# Reading the interface of a minibinder against TsaE

The starting design is a 72-residue minibinder that lays its third strand alongside a strand of the target, the tRNA threonylcarbamoyladenosine biosynthesis protein TsaE from Candidatus Fraserbacteria.

Target sequence: MAKSKKSQRSTEESLTQSAEETRAFGRKLAGRLRPGDCLLLTGELGAGKTTLVQGLAEGLGLDPKEIISPTFVLIREHDGKIPLFHMDAYRIGNARELLEVGLAEYFQRSGITVIEWGEKVRGSVPSDAIEILLEIVKGDLRRIRLIRPKKS

Starting design: MTIEELKKLLEKNGFILEEIKTKRGTIFYKVKPKDGRPPSVLLPKYDEEHKEEFRKELEKEVEKIIKKYKIK

A model of the two together, with the target as the first chain:
């Protein structure tokens, strides 16, 4: 019986007990990424999305202090050997218009695109984008699920 | 400052305020260095009904960019 390739997704699950562990998850994740990769972060407010991005930035050799939640800015570029393109899609009303303003060009540049509230723009990013679900379990305990398409 | 004054201020400091209009007429702004070096910043859509709030926030962002990247 043939397996459907378009339905195949791999899932990795991790538990973190603190913001420091969530940052460490992001730091280790950076070593598994290639320029051009796109990460979609989903999770409720306070789940650790920006903390994970700070770790990611650190793992890419960037200054994590430069990683703050965007307020007015949609996309902020962080220059480095491997640049980080940090987007917050919280306020996006029409995700299709992002293609007209150059979102797709970030995926072709030699950098990592990370999108907080990424579920809001899923239809406007590459189909092989990596999804990261951050869930508050209780207190400081977080469940992080990394979901990526399987290559055949 | 007006958006035109902010645009001129950016240009004096080596940046460009780029206006991007979509097919539906939505206007976005991007601040980028003239020499092509990162970082560039993509701003939210322009909202005519809240143009004073947009201008004030743009002014704050322009001041941050100039201060951070006006090295020396």
């Amino acid at each position: 019986m043939a397996k459907s390739k378009k339905s195949q997704r791999s899932t990795e699950e991790s538990l973190t007990q603190s913001a420091e562990e969530t940052r460490a998850f992001g730091r280790k994740l950076a070593g598994r990424l290639r320029p051009g990769d796109c990460l979609l972060l989903t999770g409720e407010l306070g789940a650790g999305k920006t903390t994970l991005v700070q770790g990611l930035a650190e793992g890419l050799g960037l200054d994590p202090k430069e990683i703050i939640s965007p307020t007015f800015v949609l996309i902020r570029e962080h220059d480095g050997k491997i640049p980080l393109f940090h987007m917050d899609a919280y306020r996006i009303g029409n995700a299709r218009e992002l293609l007209e303003v150059g979102l797709a060009e970030y995926f072709q540049r030699s950098g990592i695109t990370v999108i907080e509230w990424g579920e809001k723009v899923r239809g406007s990013v590459p189909s092989d984008a990596i999804e990261i679900l951050l869930e508050i379990v209780k207190g400081d305990l977080r469940r992080i699920r990394l979901i990526r398409p399987k290559k055949s | 400052m007006t958006i035109e004054e902010l645009k001129k201020l950016l240009e004096k400091n080596g940046f460009i305020l780029e206006e991007i209009k979509t097919k539906r007429g939505t206007i976005f702004y991007k601040v980028k260095p003239k020499d092509g070096r990162p970082p560039s910043v993509l701003l939210p859509k322009y909202d005519e009904e809240h143009k004073e709030e947009f201008r004030k926030e743009l002014e704050k962002e322009v001041e941050k960019i100039i201060k951070k990247y006006k090295i020396k």

The binder's Ser40 and Leu42 form backbone hydrogen bonds with the target's Glu77, Leu74 and Ile75. On one side, the binder's first two strands reach target Glu97, Glu100 and Val101. On the other, its second helix covers target Phe72 and Val73 and forms salt bridges with Arg76 and Glu66.

All structures and binding changes here are computational predictions, not observations. Each candidate is built on, and compared with, the best design so far, and substitutions are always in the binder.

## The paired strand and its flanks

The first candidate changes Val41 to Pro, Glu57 to Arg and Leu58 to Asn, and is predicted to weaken binding. Val41 had rested on target Val73, while Glu57 and, marginally, Leu58 met Phe72. No reliable pose emerges. Proline lacks a backbone NH and may disrupt the strand, though the three effects cannot be separated.

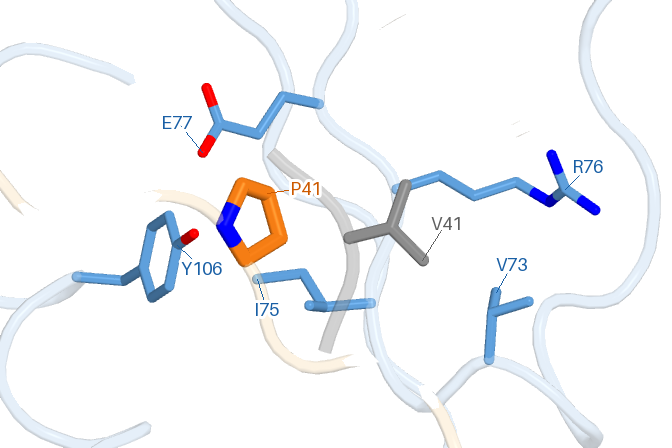
Val41 to Pro near target Val73, Arg76 and Glu77, with the old side chain gray, the new one orange and target residues blue. These views use one predicted model apiece and draw its polar contacts as dashes; only those that persist from model to model count as bonds in the text.

Changing Thr22 to Val, Lys23 to Ala, Phe28 to Met and Phe54 to Val also scores below the start, again with an uncertain placement. The original residues at 22 and 23 hydrogen-bond to target Glu97 and Glu100, respectively. Phe28 covers target Leu74 and Val101, and Phe54 meets Phe72, so removing both rings plausibly costs hydrophobic packing on each flank.

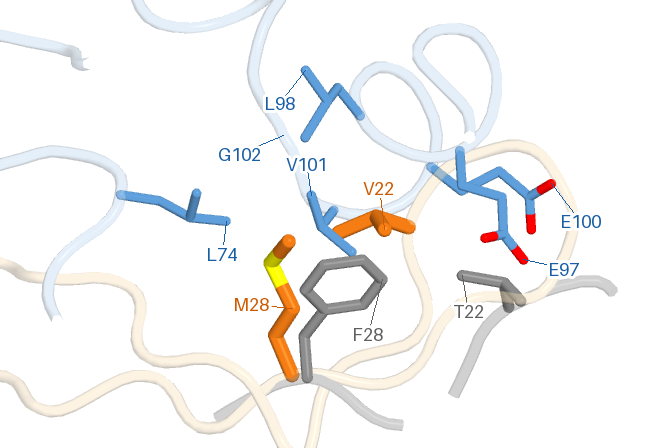
Thr22 to Val and Phe28 to Met, overlaid on the earlier pose near target Leu74, Glu97 and Val101.

With Thr22 to Val, Gly36 to Arg, Leu42 to Thr and Pro44 to Met, the modelled interface improves. The binder shifts, and Leu43 takes over the backbone pairing with target Leu74 and Ile75. Thr42, a strand-friendly residue, now lies against Val73, and the longer Met44 reaches both Phe72 and Val73. Val22 gives up the hydrogen bond to Glu97, and Arg36 makes no lasting contact. The new fit may explain the gain, and all four substitutions are carried forward.

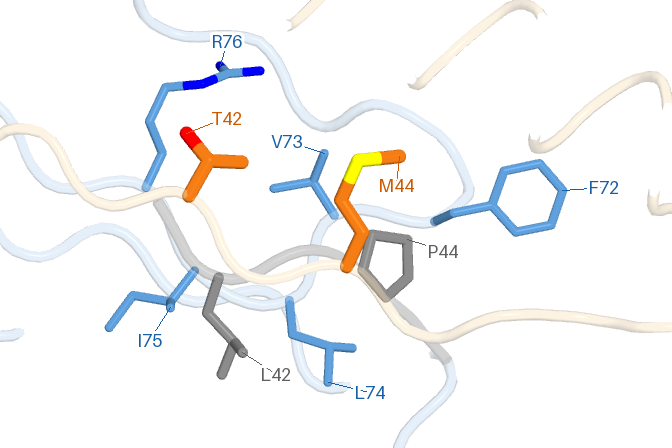
Leu42 to Thr and Pro44 to Met beside target Phe72 through Arg76, with the old binder overlaid on the new pose.

Asp47 to Met, Phe54 to Trp and Glu61 to Asp together are predicted to weaken binding greatly. Met47 loses the aspartate's salt bridge to target Arg91 and its contact with Phe72. Trp54 still meets Phe72, while the shorter Asp61 keeps its bridge to Arg76 but no longer reaches Val73. Binder Lys45 also loses its bridge to Glu97, so the damage seems widely spread.

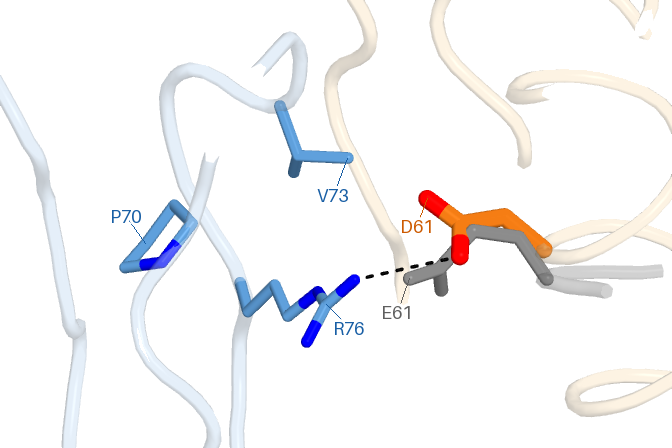
Glu61 to Asp near target Pro70, Val73 and Arg76.

A candidate with Phe28 to Asp, Pro38 to Ser, His50 to Phe and Phe54 to Leu scores far below the best design so far. Its pose is unresolved. Phe28 had lain against target Leu74, Glu97 and Val101, where aspartate would put a negative charge beside hydrophobic groups and another acid. His50 and Phe54 had both touched Phe72, so changes there may contribute.

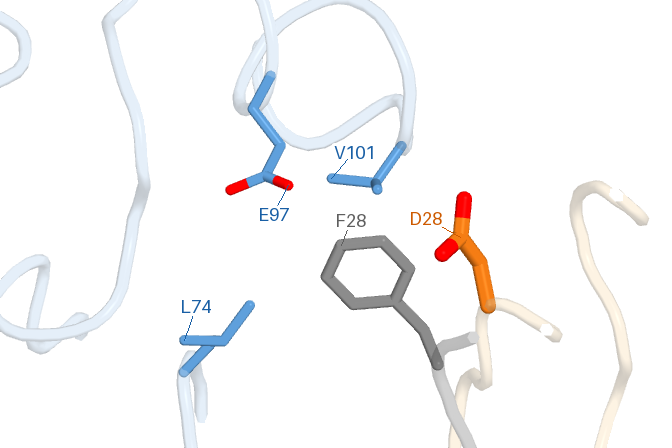
Phe28 to Asp, overlaid on the earlier pose near target Leu74, Glu97 and Val101.

The modelled interface deteriorates sharply with Val41 to Asn, Leu43 to Ala and Glu61 to Arg. No dependable pose remains. Val41 had paired with target Glu77, and Leu43 had packed among Leu74, Ile75, Val101 and Leu103, a space alanine probably cannot fill. Arg61 would also turn the salt bridge with target Arg76 into a repulsion.

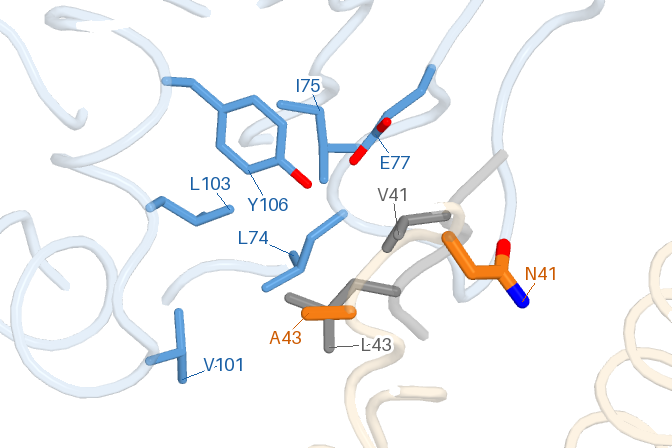
Leu43 to Ala and Val41 to Asn near target Leu74, Ile75, Glu77 and Val101.

Met44 to Pro with Lys45 to Leu is predicted to bind more weakly. Lys45 had paired with the backbone of target Phe72, hydrogen-bonded to the backbone of Arg91 and bridged to Glu97. In the shifted pose, Leu45 holds none of these. Pro44 still touches Phe72 and Val73 and adds Arg91, but may suit this strand arrangement less well.

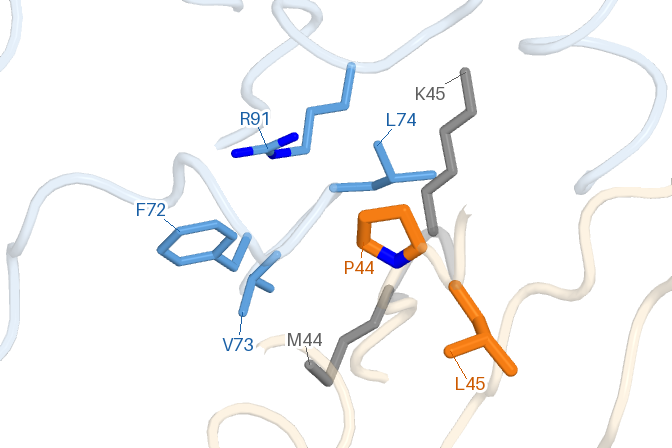
Lys45 to Leu and Met44 to Pro near target Phe72, Leu74 and Arg91, with the old binder overlaid on the new pose.

## Around the target's Phe72 and Arg91

Glu53 to Ser, Phe54 to Lys and Glu57 to Arg give a candidate predicted to bind far more weakly. All three original residues touch target Phe72, and Glu57 also hydrogen-bonds to the backbone from Thr71 to Val73. Only Arg57 still touches the ring, and both it and Lys54 sit close to target Arg91. Lost packing and charge repulsion probably combine.

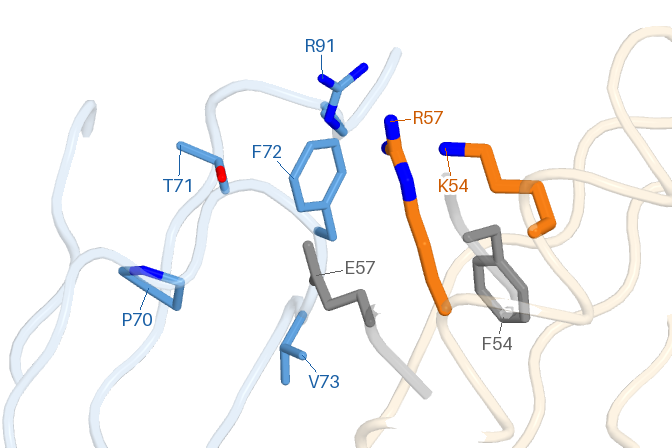
Glu57 to Arg and Phe54 to Lys near target Thr71, Phe72, Val73 and Arg91.

Pro38 to Val, Asp47 to Thr, Phe54 to Ala and Lys68 to Ala also score far below the best design so far. Position 38 stays clear of the target, but Thr47 and Ala68 give up salt bridges to Arg91 and Glu66, respectively. Ala54 still touches Phe72, though with much less surface to offer.

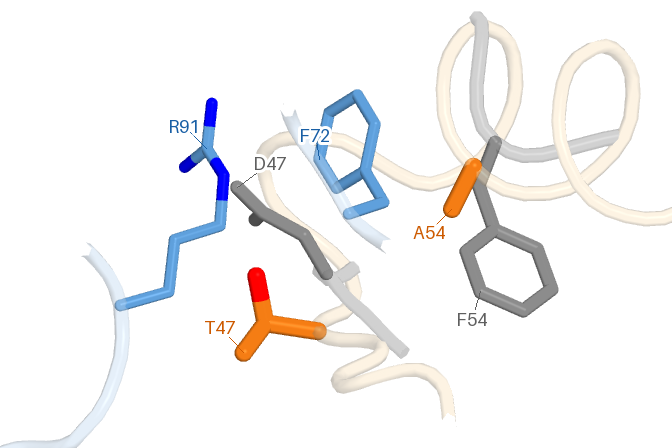
Asp47 to Thr and Phe54 to Ala near target Phe72 and Arg91.

Pairing Val22 to Ile with Glu57 to Met is predicted to weaken binding. Ile22 makes firmer contact, lying on target Glu97 and Glu100. Met57 keeps Phe72 but lacks the glutamate's hydrogen bonds to the target backbone, which may be costly in this pose.

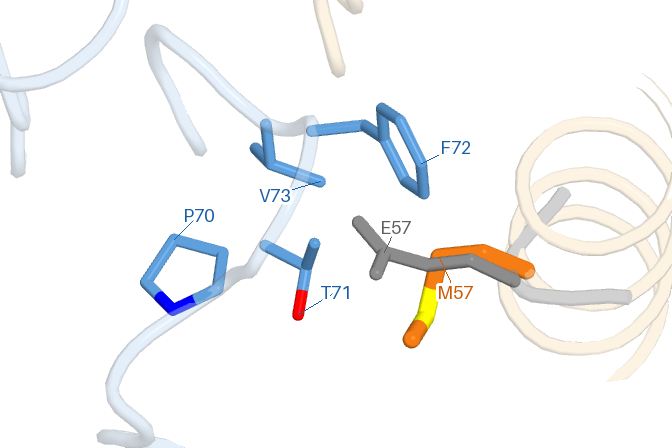
Glu57 to Met beside target Pro70, Thr71, Phe72 and Val73.

Leu43 to Phe with Lys45 to Met leaves predicted binding about the same, and neither is kept. Both retain their backbone pairing, although Phe43 stops packing against target Leu74 and Leu103, and Met45 loses the bridge to Glu97. New hydrogen bonds from binder Lys23 to Glu100 and Thr26 to Glu97 may compensate. That bridge therefore appears dispensable.

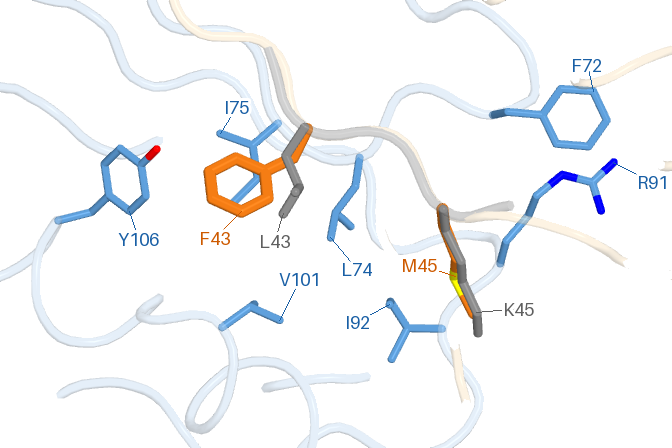
Leu43 to Phe and Lys45 to Met among target Phe72, Ile75, Arg91 and Val101.

Tyr46 to Lys, His50 to Glu and Glu57 to Ala are together predicted to strengthen binding. Unlike the tyrosine, Lys46 engages the target, hydrogen-bonding to the backbone of Arg91. Glu50 stays on Phe72 and adds a salt bridge to Arg91. Ala57 sheds the glutamate's hydrogen bonds, so these are not essential in the shifted pose, where binder Ser40 again pairs with Glu77. The new hold on Arg91 may outweigh that loss, and all three are carried forward.

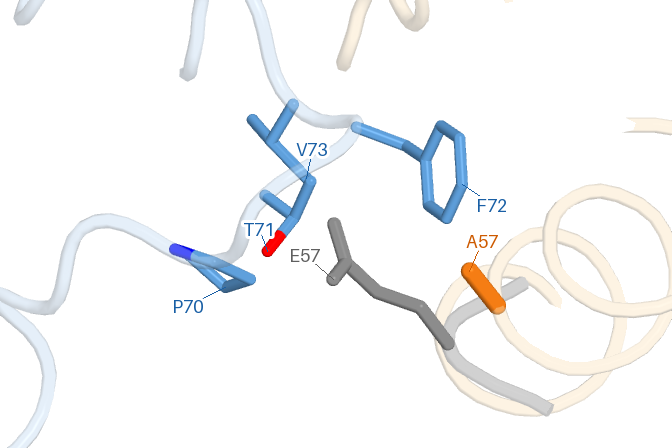
Glu57 to Ala beside target Pro70, Thr71, Phe72 and Val73.

## The loops and edges of the interface

Leu6 to Ile, Ile16 to Thr, Val22 to Thr and Ser40 to Leu score level with the best design so far and are not retained. Positions 6 and 16 stay off the target, and either residue at 22 rests on Glu100. Leu40 loses the serine's additional hydrogen bonding to Glu77 but keeps the backbone pairing, which may matter more.

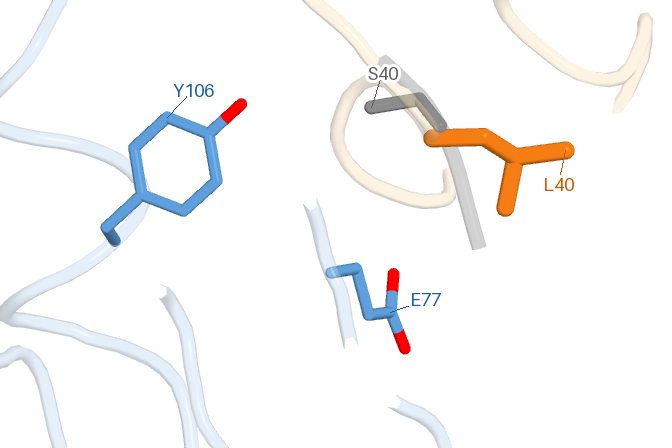
Ser40 to Leu near target Glu77 and Tyr106.

With Phe28 to Pro, Pro39 to Ile, Glu50 to Lys and Ala57 to Leu, the modelled interface deteriorates badly. The binder finds no trustworthy position. Pro39 had touched target Glu77, and Ala57 had touched Phe72. Likely liabilities are Pro28, which removes the ring from Leu74 and Val101 and may distort its own strand, and Lys50, which reverses the charge facing Arg91.

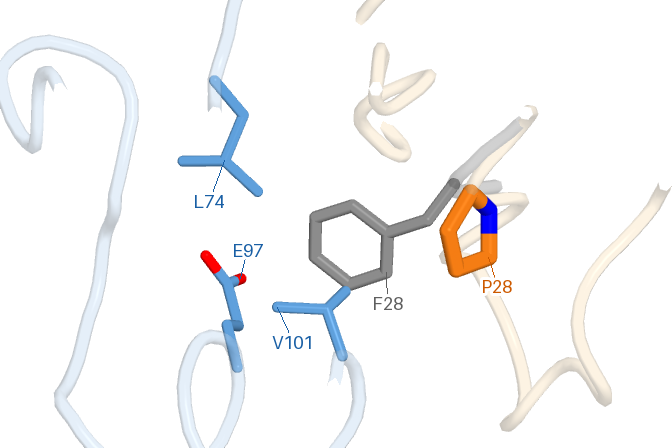
Phe28 to Pro near target Leu74, Glu97 and Val101.

Lys46 to Pro with Glu50 to Gln is predicted to bind more weakly. Pro46 loses contact with target Arg91, and Gln50, still on Phe72, offers Arg91 a neutral hydrogen bond in place of a salt bridge. This supports a role for the Arg91 contacts without showing which counts more.

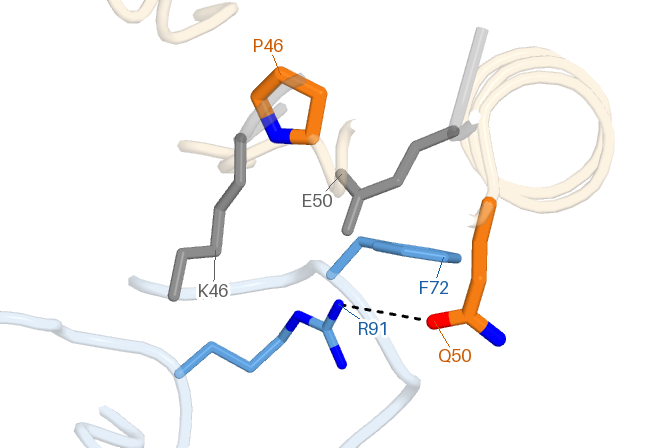
Glu50 to Gln and Lys46 to Pro near target Phe72 and Arg91.

The modelled interface improves with Arg37 to Pro and Pro38 to Leu. Arg37 had no stable contact and Pro38 only grazed the target. Now Leu38 settles against target Glu77, Asp79 and Pro83, while Pro37 brushes Glu77 and Arg109. Binder Lys30 also gains a salt bridge to Glu77. A better-seated loop is a plausible cause, and both substitutions stay.

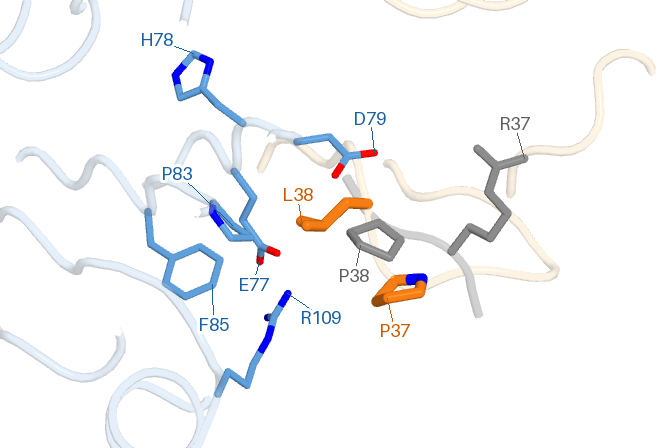
Pro38 to Leu and Arg37 to Pro near target Glu77, Asp79, Pro83 and Arg109.

Lys23 to Pro with Lys60 to Glu scores above the best design so far, and both are kept. Neither lysine had a persistent contact. Pro23 now rests against target Arg96 and may stiffen its loop, while Glu60 stays off the target. Binder Pro39 takes over from Leu38 at Glu77 and Asp79, and the Lys30 bridge disappears, so the contacts only partly explain the gain.

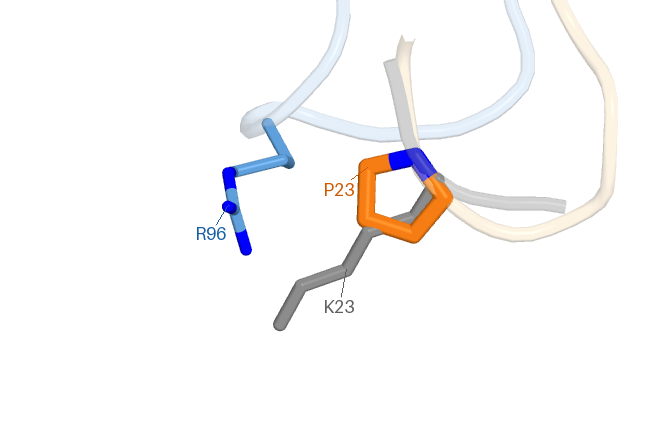
Lys23 to Pro beside target Arg96.

## What the target asks of a binder

That candidate is the best overall, predicted to bind far more tightly than the start and with a confidently modelled interface.

Final design: MTIEELKKLLEKNGFILEEIKVPRGTIFYKVKPKDRPLPSVTLMKKDEEEKEEFRKALEEEVEKIIKKYKIK

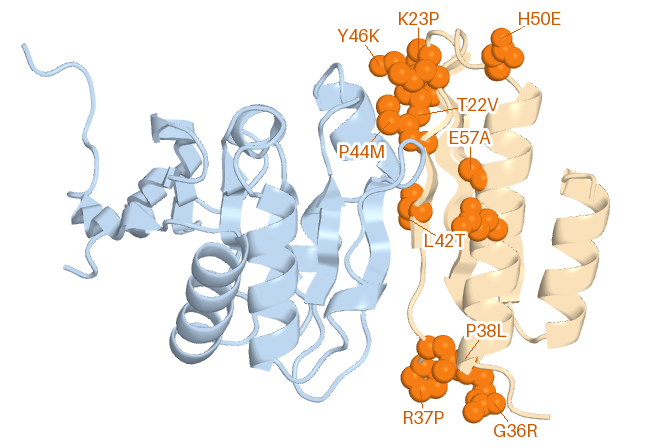
The final complex, with the target pale blue, the binder pale orange and side chains that differ from the start as orange spheres.

The predictions favor a binder strand that pairs with the target backbone from Phe72 to Glu77, here through Ser40, Thr42 and Met44, with hydrophobic Val41 and Leu43 packing alongside. Two binder phenylalanines flank it: Phe28 against target Leu74 and Val101, and Phe54 against Phe72. Every candidate replacing either scores lower, although none changes it alone.

Around this core, the predictions favor acidic side chains facing the target's arginines. Binder Glu61 bridges to Arg76, and the acidic partner of Arg91 varies with the model, ending as Glu49. Binder Lys46 hydrogen-bonds to the Arg91 backbone, Thr26 to target Glu97, and Lys68 bridges to Glu66. Small Ala57 is accepted beside Phe72, and prolines suit loop positions 23 and 37.

The changes to avoid, judging from these combined substitutions, are positive charges at 50, 54, 57 or 61, prolines at strand positions 28, 41 or 44, and smaller or polar replacements for the hydrophobic side chains at 28, 43 and 54.